The target is a Rap1a immunity protein domain-containing protein from Sphingomonadaceae, and the sequence used here may be a single domain of it. The site lies on its helices, where nonpolar side chains mingle with polar and positively charged ones.

Target sequence: MHIVRPGTFTMPACLALAIATASPAAAQPRYETVAQFYRMCVDEAAKKVNGRCEAYLAGAAETLSAFGNGGNASGICGRGVQSGELSRIFLTWAPNNRHAANLPRLAGATMALRQRFPCRPAT

Starting design, a minibinder of 88 residues: SNEEDLKELEKLVAELADALKKGEDIKEVAKKIKETVEKNPEYFAAYMYDLFEYISEGEEALEEGDEETSKETGEKVEELLKKIEKSQ

Folding the sequences together gives this model.
Amino acid sequence: MHIVRPGTFTMPACLALAIATASPAAAQPRYETVAQFYRMCVDEAAKKVNGRCEAYLAGAAETLSAFGNGGNASGICGRGVQSGELSRIFLTWAPNNRHAANLPRLAGATMALRQRFPCRPAT
Amino acid sequence: SNEEDLKELEKLVAELADALKKGEDIKEVAKKIKETVEKNPEYFAAYMYDLFEYISEGEEALEEGDEETSKETGEKVEELLKKIEKSQ
């Protein structure tokens, strides 16, 4: 006379980690790139909107002008911000500087603006 | 006008494709293309990036004597020409 009544409960195994061999995802930049900003500027040009592209470039130009006017040759000189001109400068610059596509948009804006408005002595 | 420049661009892009397929020098046609699109970059912005990329690929292929790449680049330029023609 033996009374042993264990409840046999088969646990579902755990599940294995069925095996997902995931490849590591490529890291993405944490900033808007020149290429991404260019695409936004192209879209605004197609819609004939003078909005975020021009405004961003105007802010960059204002900052760089302050440095150039203060004697820092790393800034820009010559002209102030003008509506519409800055987006045209960038839209021309970016296709000619495709090596910069993955840089932060501010680096590209700076390069475009400094190329157009260099600080140098009058000749 | 933009419409006259678009027609000139279509002509020049066709010349670029033909020269690449034949392995001929593209420096002059590439210069004219860049001058044309840079007159009004807002109007041509949708095409400039690809077009300048194909010009760069084509110049490199021709300099290296890579006939297969030059021809393939010419085919990409023809596909781009069809897009430009349809945008009207």

Every structure and binding effect described here is a computed prediction, not a measurement.

The binder meets the target through the end of its second helix and along its third. Binder Glu38, Lys39, Pro41 and Glu42 gather around target Arg88, Thr92 and Asn96. Binder Ala45 sits by target Tyr38, Val42 and Leu91, while binder Met48, Tyr49 and Phe52 cover a patch formed by target Tyr38, Pro95, Asn96 and Arg98. All edits are to the binder, and each variant is built on and compared with the working design, the best one so far.

Problem: Is the Glu42Arg variant predicted to bind the target more strongly?

Solution: No, it is predicted to bind far more weakly. Binder Glu42, on the third helix, lies against target Arg88 and forms a salt bridge with it. Arginine puts a positive charge beside another positive charge, probably trading attraction for repulsion. The variant has no reliable modelled placement on the target, and the edit is dropped.

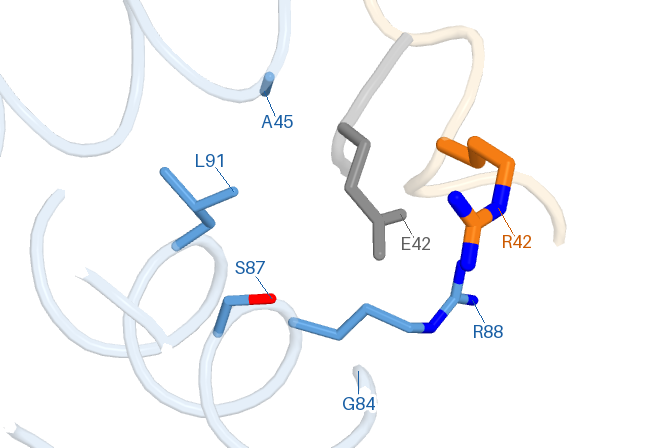
Glu42Arg overlaid on the earlier design's pose near target Ser87, Arg88 and Leu91, with the old side chain gray, the new one orange and target residues blue. Throughout, dashed lines are the polar contacts of just the one model drawn; the text goes by what most predictions agree on, which may be fewer bonds.

Problem: I'm deciding whether to order Ala45Leu + Glu53Tyr. Is it expected to bind better or worse than the working design?

Solution: Much worse, by prediction, and its position on the target becomes uncertain. Binder Ala45 nestles against target Val42 and Leu91 and has a backbone hydrogen bond with target Tyr38. Binder Glu53, further along the third helix, only grazes target Arg98. Leucine may be too bulky for the alanine's space, but the pair cannot show which edit does the harm. Neither is kept.

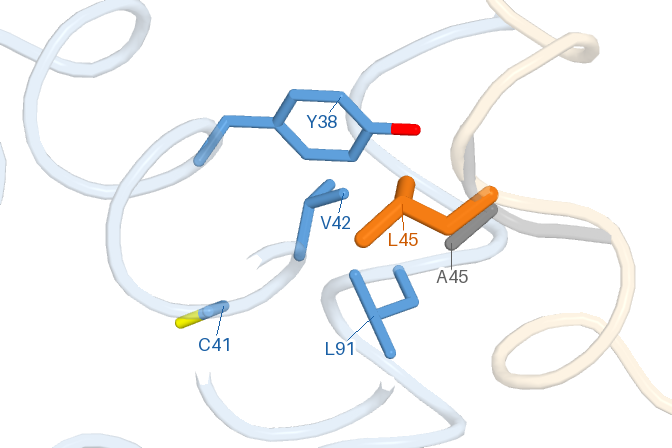
Ala45Leu superimposed on the earlier design's pose, beside target Tyr38, Cys41, Val42 and Leu91.

Problem: I'm worried Phe52Tyr might wreck binding. Should I be?

Solution: No, it is predicted to enhance binding. Binder Phe52, on the third helix, rests against target Pro95 and Asn96. Tyrosine keeps those contacts, and a backbone hydrogen bond with target Arg98 appears. An aromatic ring with a polar tip plausibly suits a spot where proline borders polar residues. This variant becomes the working design.

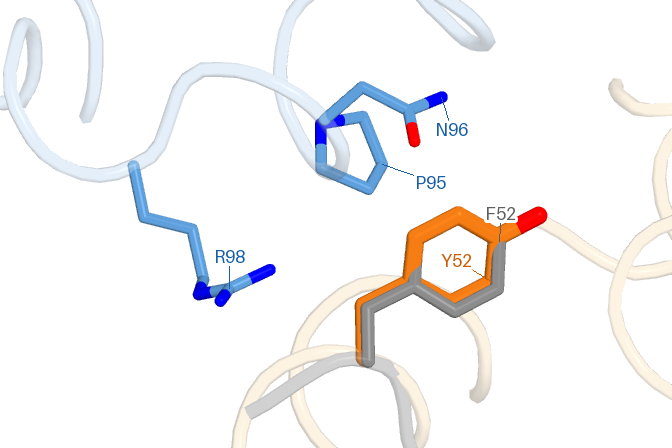
Phe52Tyr with target Pro95, Asn96 and Arg98.

Problem: True or false: Glu38Pro + Glu42Asn is predicted to cost the binder some of its binding.

Solution: True, the predicted loss is large, and no dependable bound arrangement emerges. In the working design, binder Glu38 on the second helix touches target Thr92 and hydrogen-bonds to target Asn96. Proline cannot offer that side-chain bond and tends to disturb helices, while asparagine lacks the charge binder Glu42 uses to pair with target Arg88. Either edit could be responsible, and both are discarded.

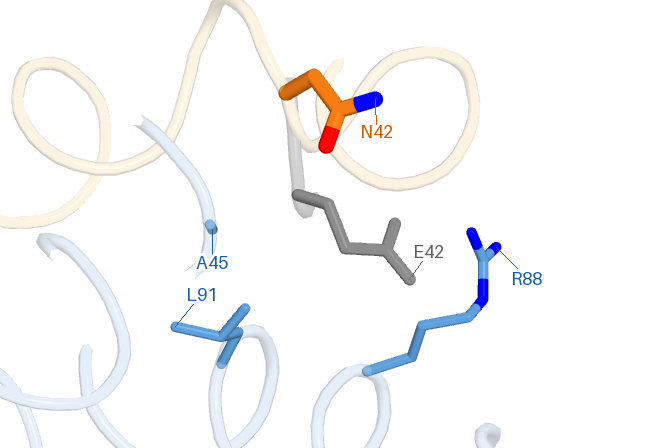
Glu42Asn laid over the earlier design's pose, near target Ala45, Arg88 and Leu91.

Problem: Is the Ala46Leu variant predicted to bind more strongly?

Solution: No, its predicted binding is much weaker. Binder Ala46, on the third helix, just brushes target Val42, and leucine does no more than that. Binder Tyr49 even gains a contact with target Pro95. These contacts do not explain the loss, and alanine stays.

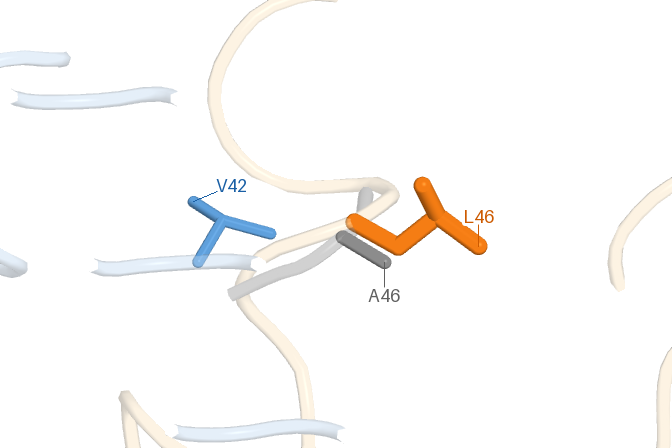
Ala46Leu next to target Val42.

Problem: I'm considering ordering Glu42Ser. Should I expect better or worse binding than from the working design?

Solution: Worse; predicted binding drops sharply. Short, uncharged serine loses the salt bridge and only skims target Ala45, Arg88 and Leu91. Binder Tyr49 picks up contacts with target Ala94 and Pro95, but they apparently cannot make up for the lost charge pair. The working design keeps Glu42.

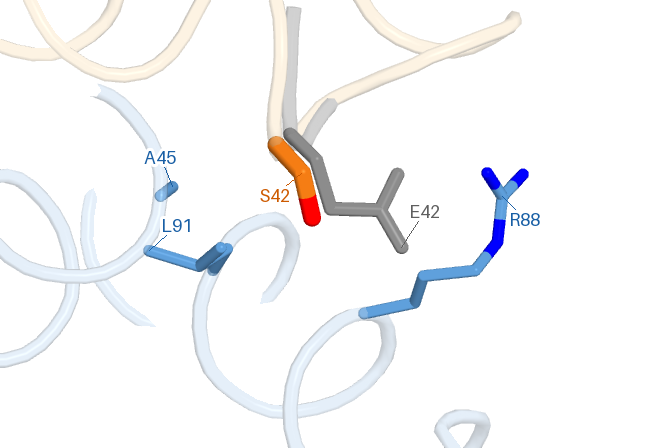
Glu42Ser with target Ala45, Arg88 and Leu91.

Problem: Should I worry that Glu53Pro might wreck binding?

Solution: Yes, binding is predicted to worsen greatly, and the variant cannot be placed with confidence. Binder Glu53 has only a glancing contact with target Arg98, so there seems little to lose directly. However, proline lacks the backbone hydrogen a helix relies on, and it probably distorts the helix carrying most of the interface. The edit is left behind.

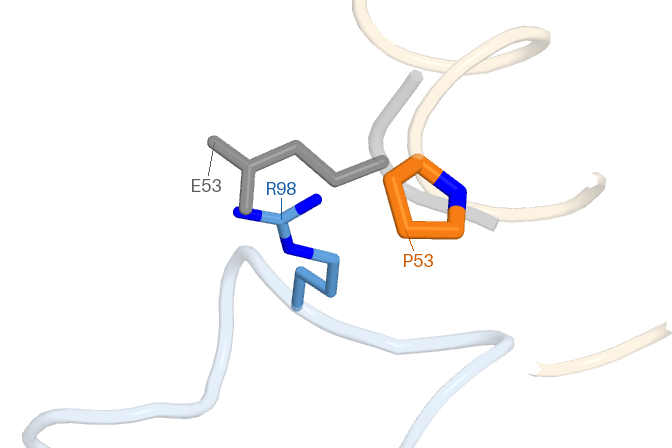
Glu53Pro beside target Arg98.

Problem: True or false: Asp25Ser + Ser56Glu would reduce predicted binding.

Solution: False; the variant gains predicted binding. Binder position 25 lies in a loop and makes no lasting target contact with either side chain. On the third helix, binder Ser56 hydrogen-bonds to target Arg98, whereas the longer, negative Glu56 lies along that arginine and forms a salt bridge. This pairing is the likelier source of the gain, though neither edit is tested alone. Both enter the working design.

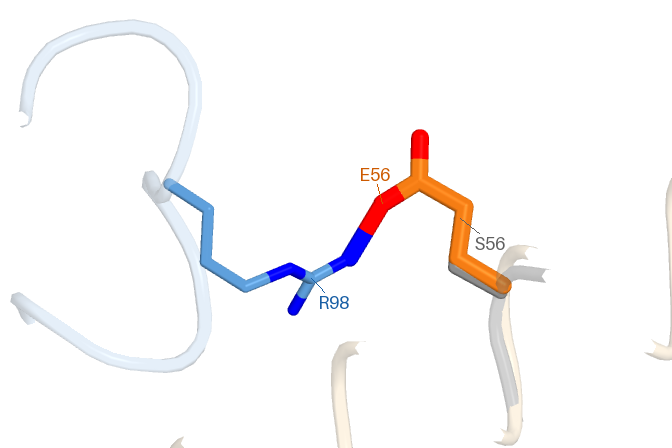
Ser56Glu beside target Arg98.

Problem: Is the Ala45Val variant predicted to bind more strongly?

Solution: No, it comes out far weaker in prediction, with no trustworthy bound pose. Binder Ala45 sits close against target Tyr38, Val42 and Leu91. Valine branches right next to the backbone and is less suited to helices, so it may crowd this close approach. That reading also fits the earlier variant containing leucine here. Alanine is retained.

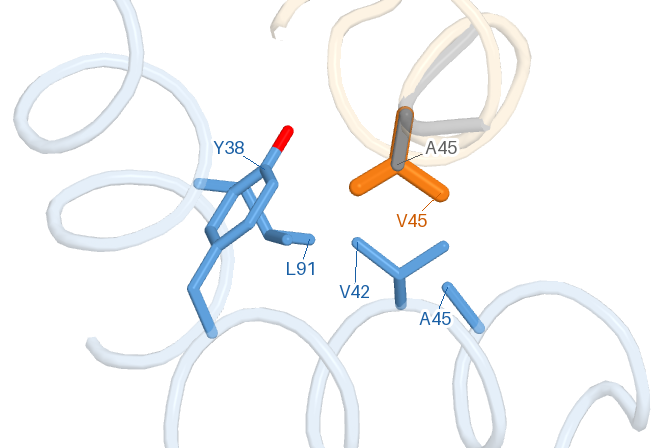
Ala45Val overlaid on the earlier design's pose, among target Tyr38, Val42, Ala45 and Leu91.

Problem: I'm weighing an order for Glu42Leu. Is it predicted to bind better or worse than the working design?

Solution: Worse; computed binding falls a long way, and the variant finds no convincing position on the target. Leucine might seem a match for nearby target Leu91, but it cannot form a salt bridge with target Arg88. As with serine, the missing negative charge is the probable cause. The edit is not adopted.

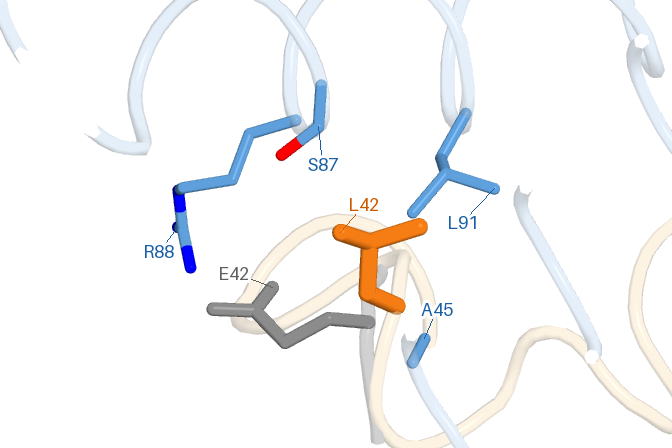
Glu42Leu superimposed on the earlier design's pose, near target Ala45, Ser87, Arg88 and Leu91.

Problem: I'm worried Glu38Asp might ruin binding. Should I be?

Solution: Yes, predicted binding is much worse, and the bound arrangement becomes doubtful. Aspartate keeps the charge of binder Glu38 but is a carbon shorter. It may be unable to lie against target Thr92 while reaching target Asn96, and it is also less favorable in a helix. Charge alone seems insufficient here, so glutamate stays.

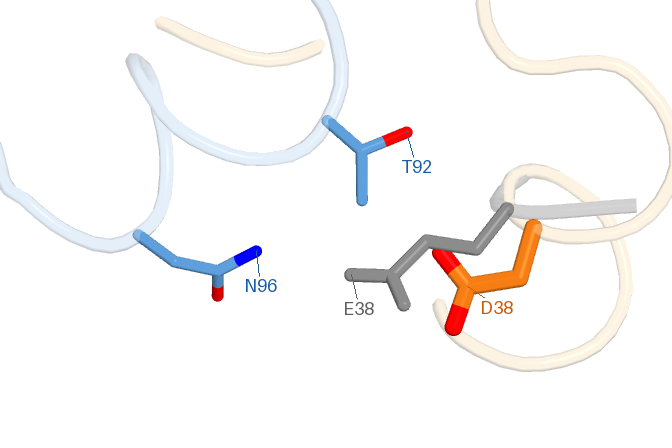
Glu38Asp with target Thr92 and Asn96.

Problem: True or false: Tyr52Phe would cost the binder some predicted binding.

Solution: True, a great deal of predicted binding is lost. Yet binder Phe52 still touches target Pro95 and Asn96 and even retains the backbone hydrogen bond with target Arg98. That bond therefore does not need the hydroxyl, and the contacts leave the drop unexplained. Both directions of this swap favor tyrosine, which remains in the working design.

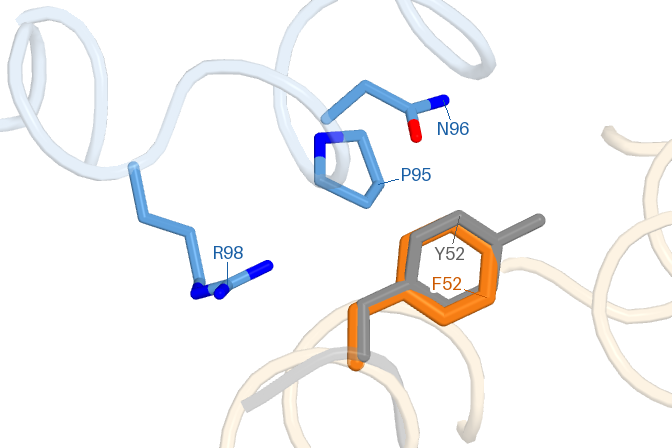
Tyr52Phe with target Pro95, Asn96 and Arg98.

Problem: Is the Tyr49Trp variant predicted to bind more strongly?

Solution: Yes, its modelled binding is stronger. Binder Tyr49, on the third helix, lies against target Tyr38 and Arg98. Tryptophan keeps those partners and extends to target Ala35, Ala94 and Ala101, while binder Glu53 settles against target Arg98. The larger ring system probably fills space left by the small alanines, burying more nonpolar surface. Trp49 is carried forward.

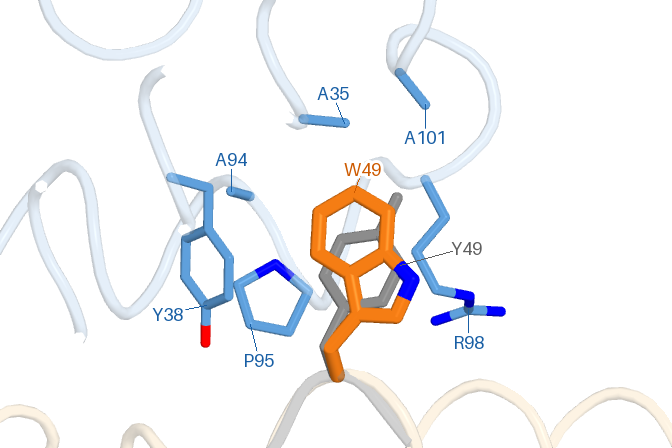
Tyr49Trp among target Ala35, Tyr38, Ala94, Pro95, Arg98 and Ala101.

Problem: I'm deciding whether to order Trp49Ile. Is its expected binding better or worse than the working design's?

Solution: Worse; predicted binding declines steeply. Binder Ile49 touches target Tyr38, Pro95 and Arg98 but gives up the contacts with target Ala35, Ala94 and Ala101. Being hydrophobic is apparently not enough, and the position seems to need a broad, flat ring. Tryptophan is kept.

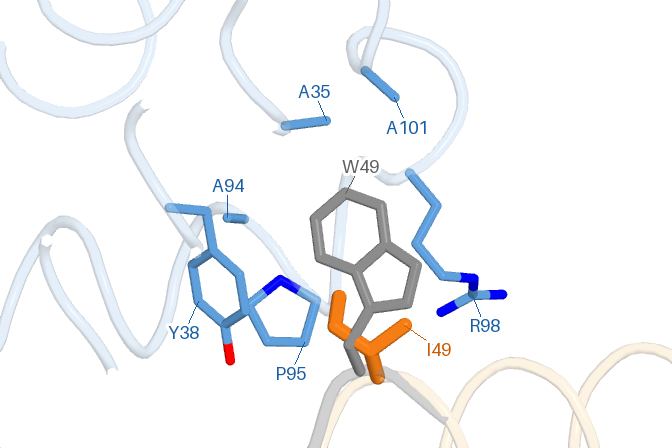
Trp49Ile among target Ala35, Tyr38, Ala94, Pro95, Arg98 and Ala101.

Problem: Should I be worried that Leu6Ala might wreck binding?

Solution: No, it seems to leave predicted binding about the same. Binder position 6 is on the first helix, and neither leucine nor alanine stays in touch with the target, which probably explains the indifference. The working design is unchanged.

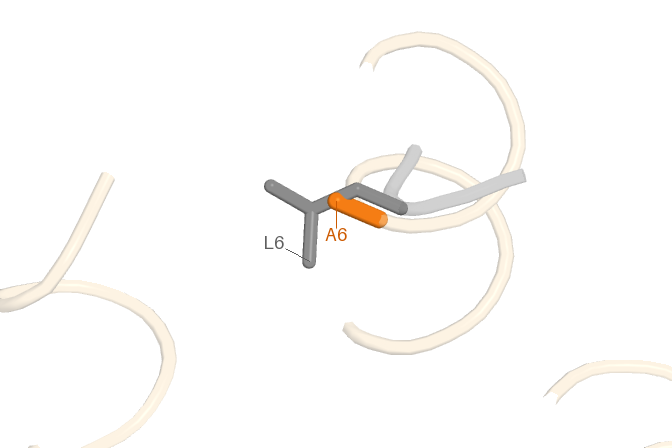
Leu6Ala, with no target residue near enough to be drawn.

Problem: True or false: Glu42Met + Met48Ile would lower predicted binding.

Solution: True, predicted binding is weaker. Binder Met42 lies against target Ala45, Ser87 and Leu91, but the salt bridge to target Arg88 is gone. Binder Ile48, on the third helix, touches target Pro95 just as methionine does. Losing the charge pair would fit the other results at position 42, although the two effects cannot be separated. Neither edit is kept.

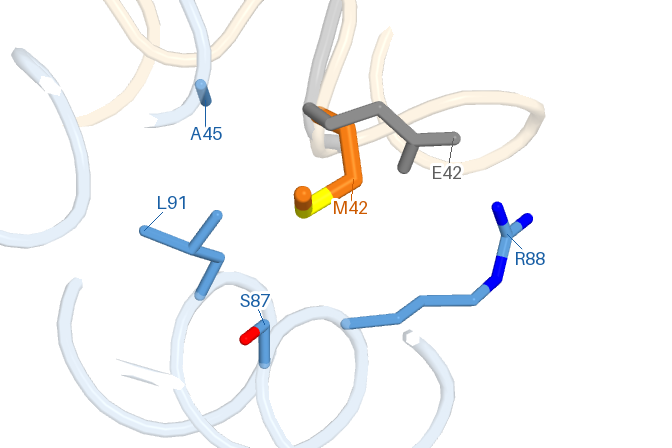
Glu42Met with target Ala45, Ser87, Arg88 and Leu91.

The best design overall carries Asp25Ser + Tyr49Trp + Phe52Tyr + Ser56Glu. It is predicted to bind far better than the starting design, and its interface is modelled with confidence.

Final design: SNEEDLKELEKLVAELADALKKGESIKEVAKKIKETVEKNPEYFAAYMWDLYEYIEEGEEALEEGDEETSKETGEKVEELLKKIEKSQ

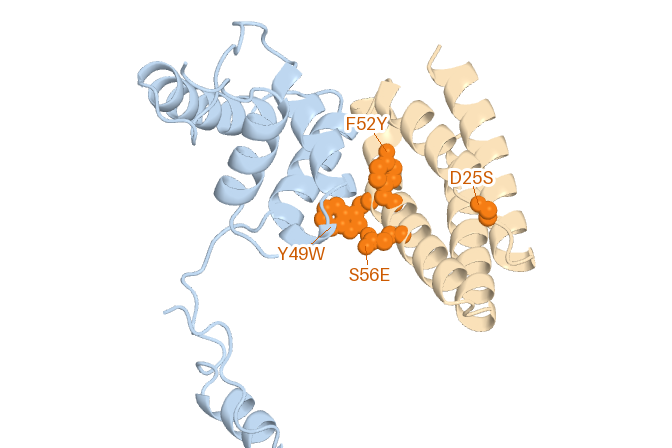
The whole final complex, with the target pale blue, the binder pale orange and the side chains that differ from the start as orange spheres.

For this target, the predictions favor a helix with an acidic side chain at each end of its contact face: binder Glu42 for target Arg88 and, on less direct evidence, binder Glu56 for target Arg98. Between them they favor a small alanine at binder position 45, tryptophan at 49 to span target Tyr38 and the nearby alanines, and tyrosine at 52 over target Pro95 and Asn96. On the preceding helix, they favor the full reach of binder Glu38 toward target Thr92 and Asn96. Binder Lys39, Pro41, Met48 and Glu53 also make contacts, though their ideal side chains remain unsettled.

The predictions argue against neutral or positive residues at binder position 42, added bulk at 45 or 46, a shorter acid at 38, isoleucine at 49, phenylalanine at 52 and proline within the third helix at 53.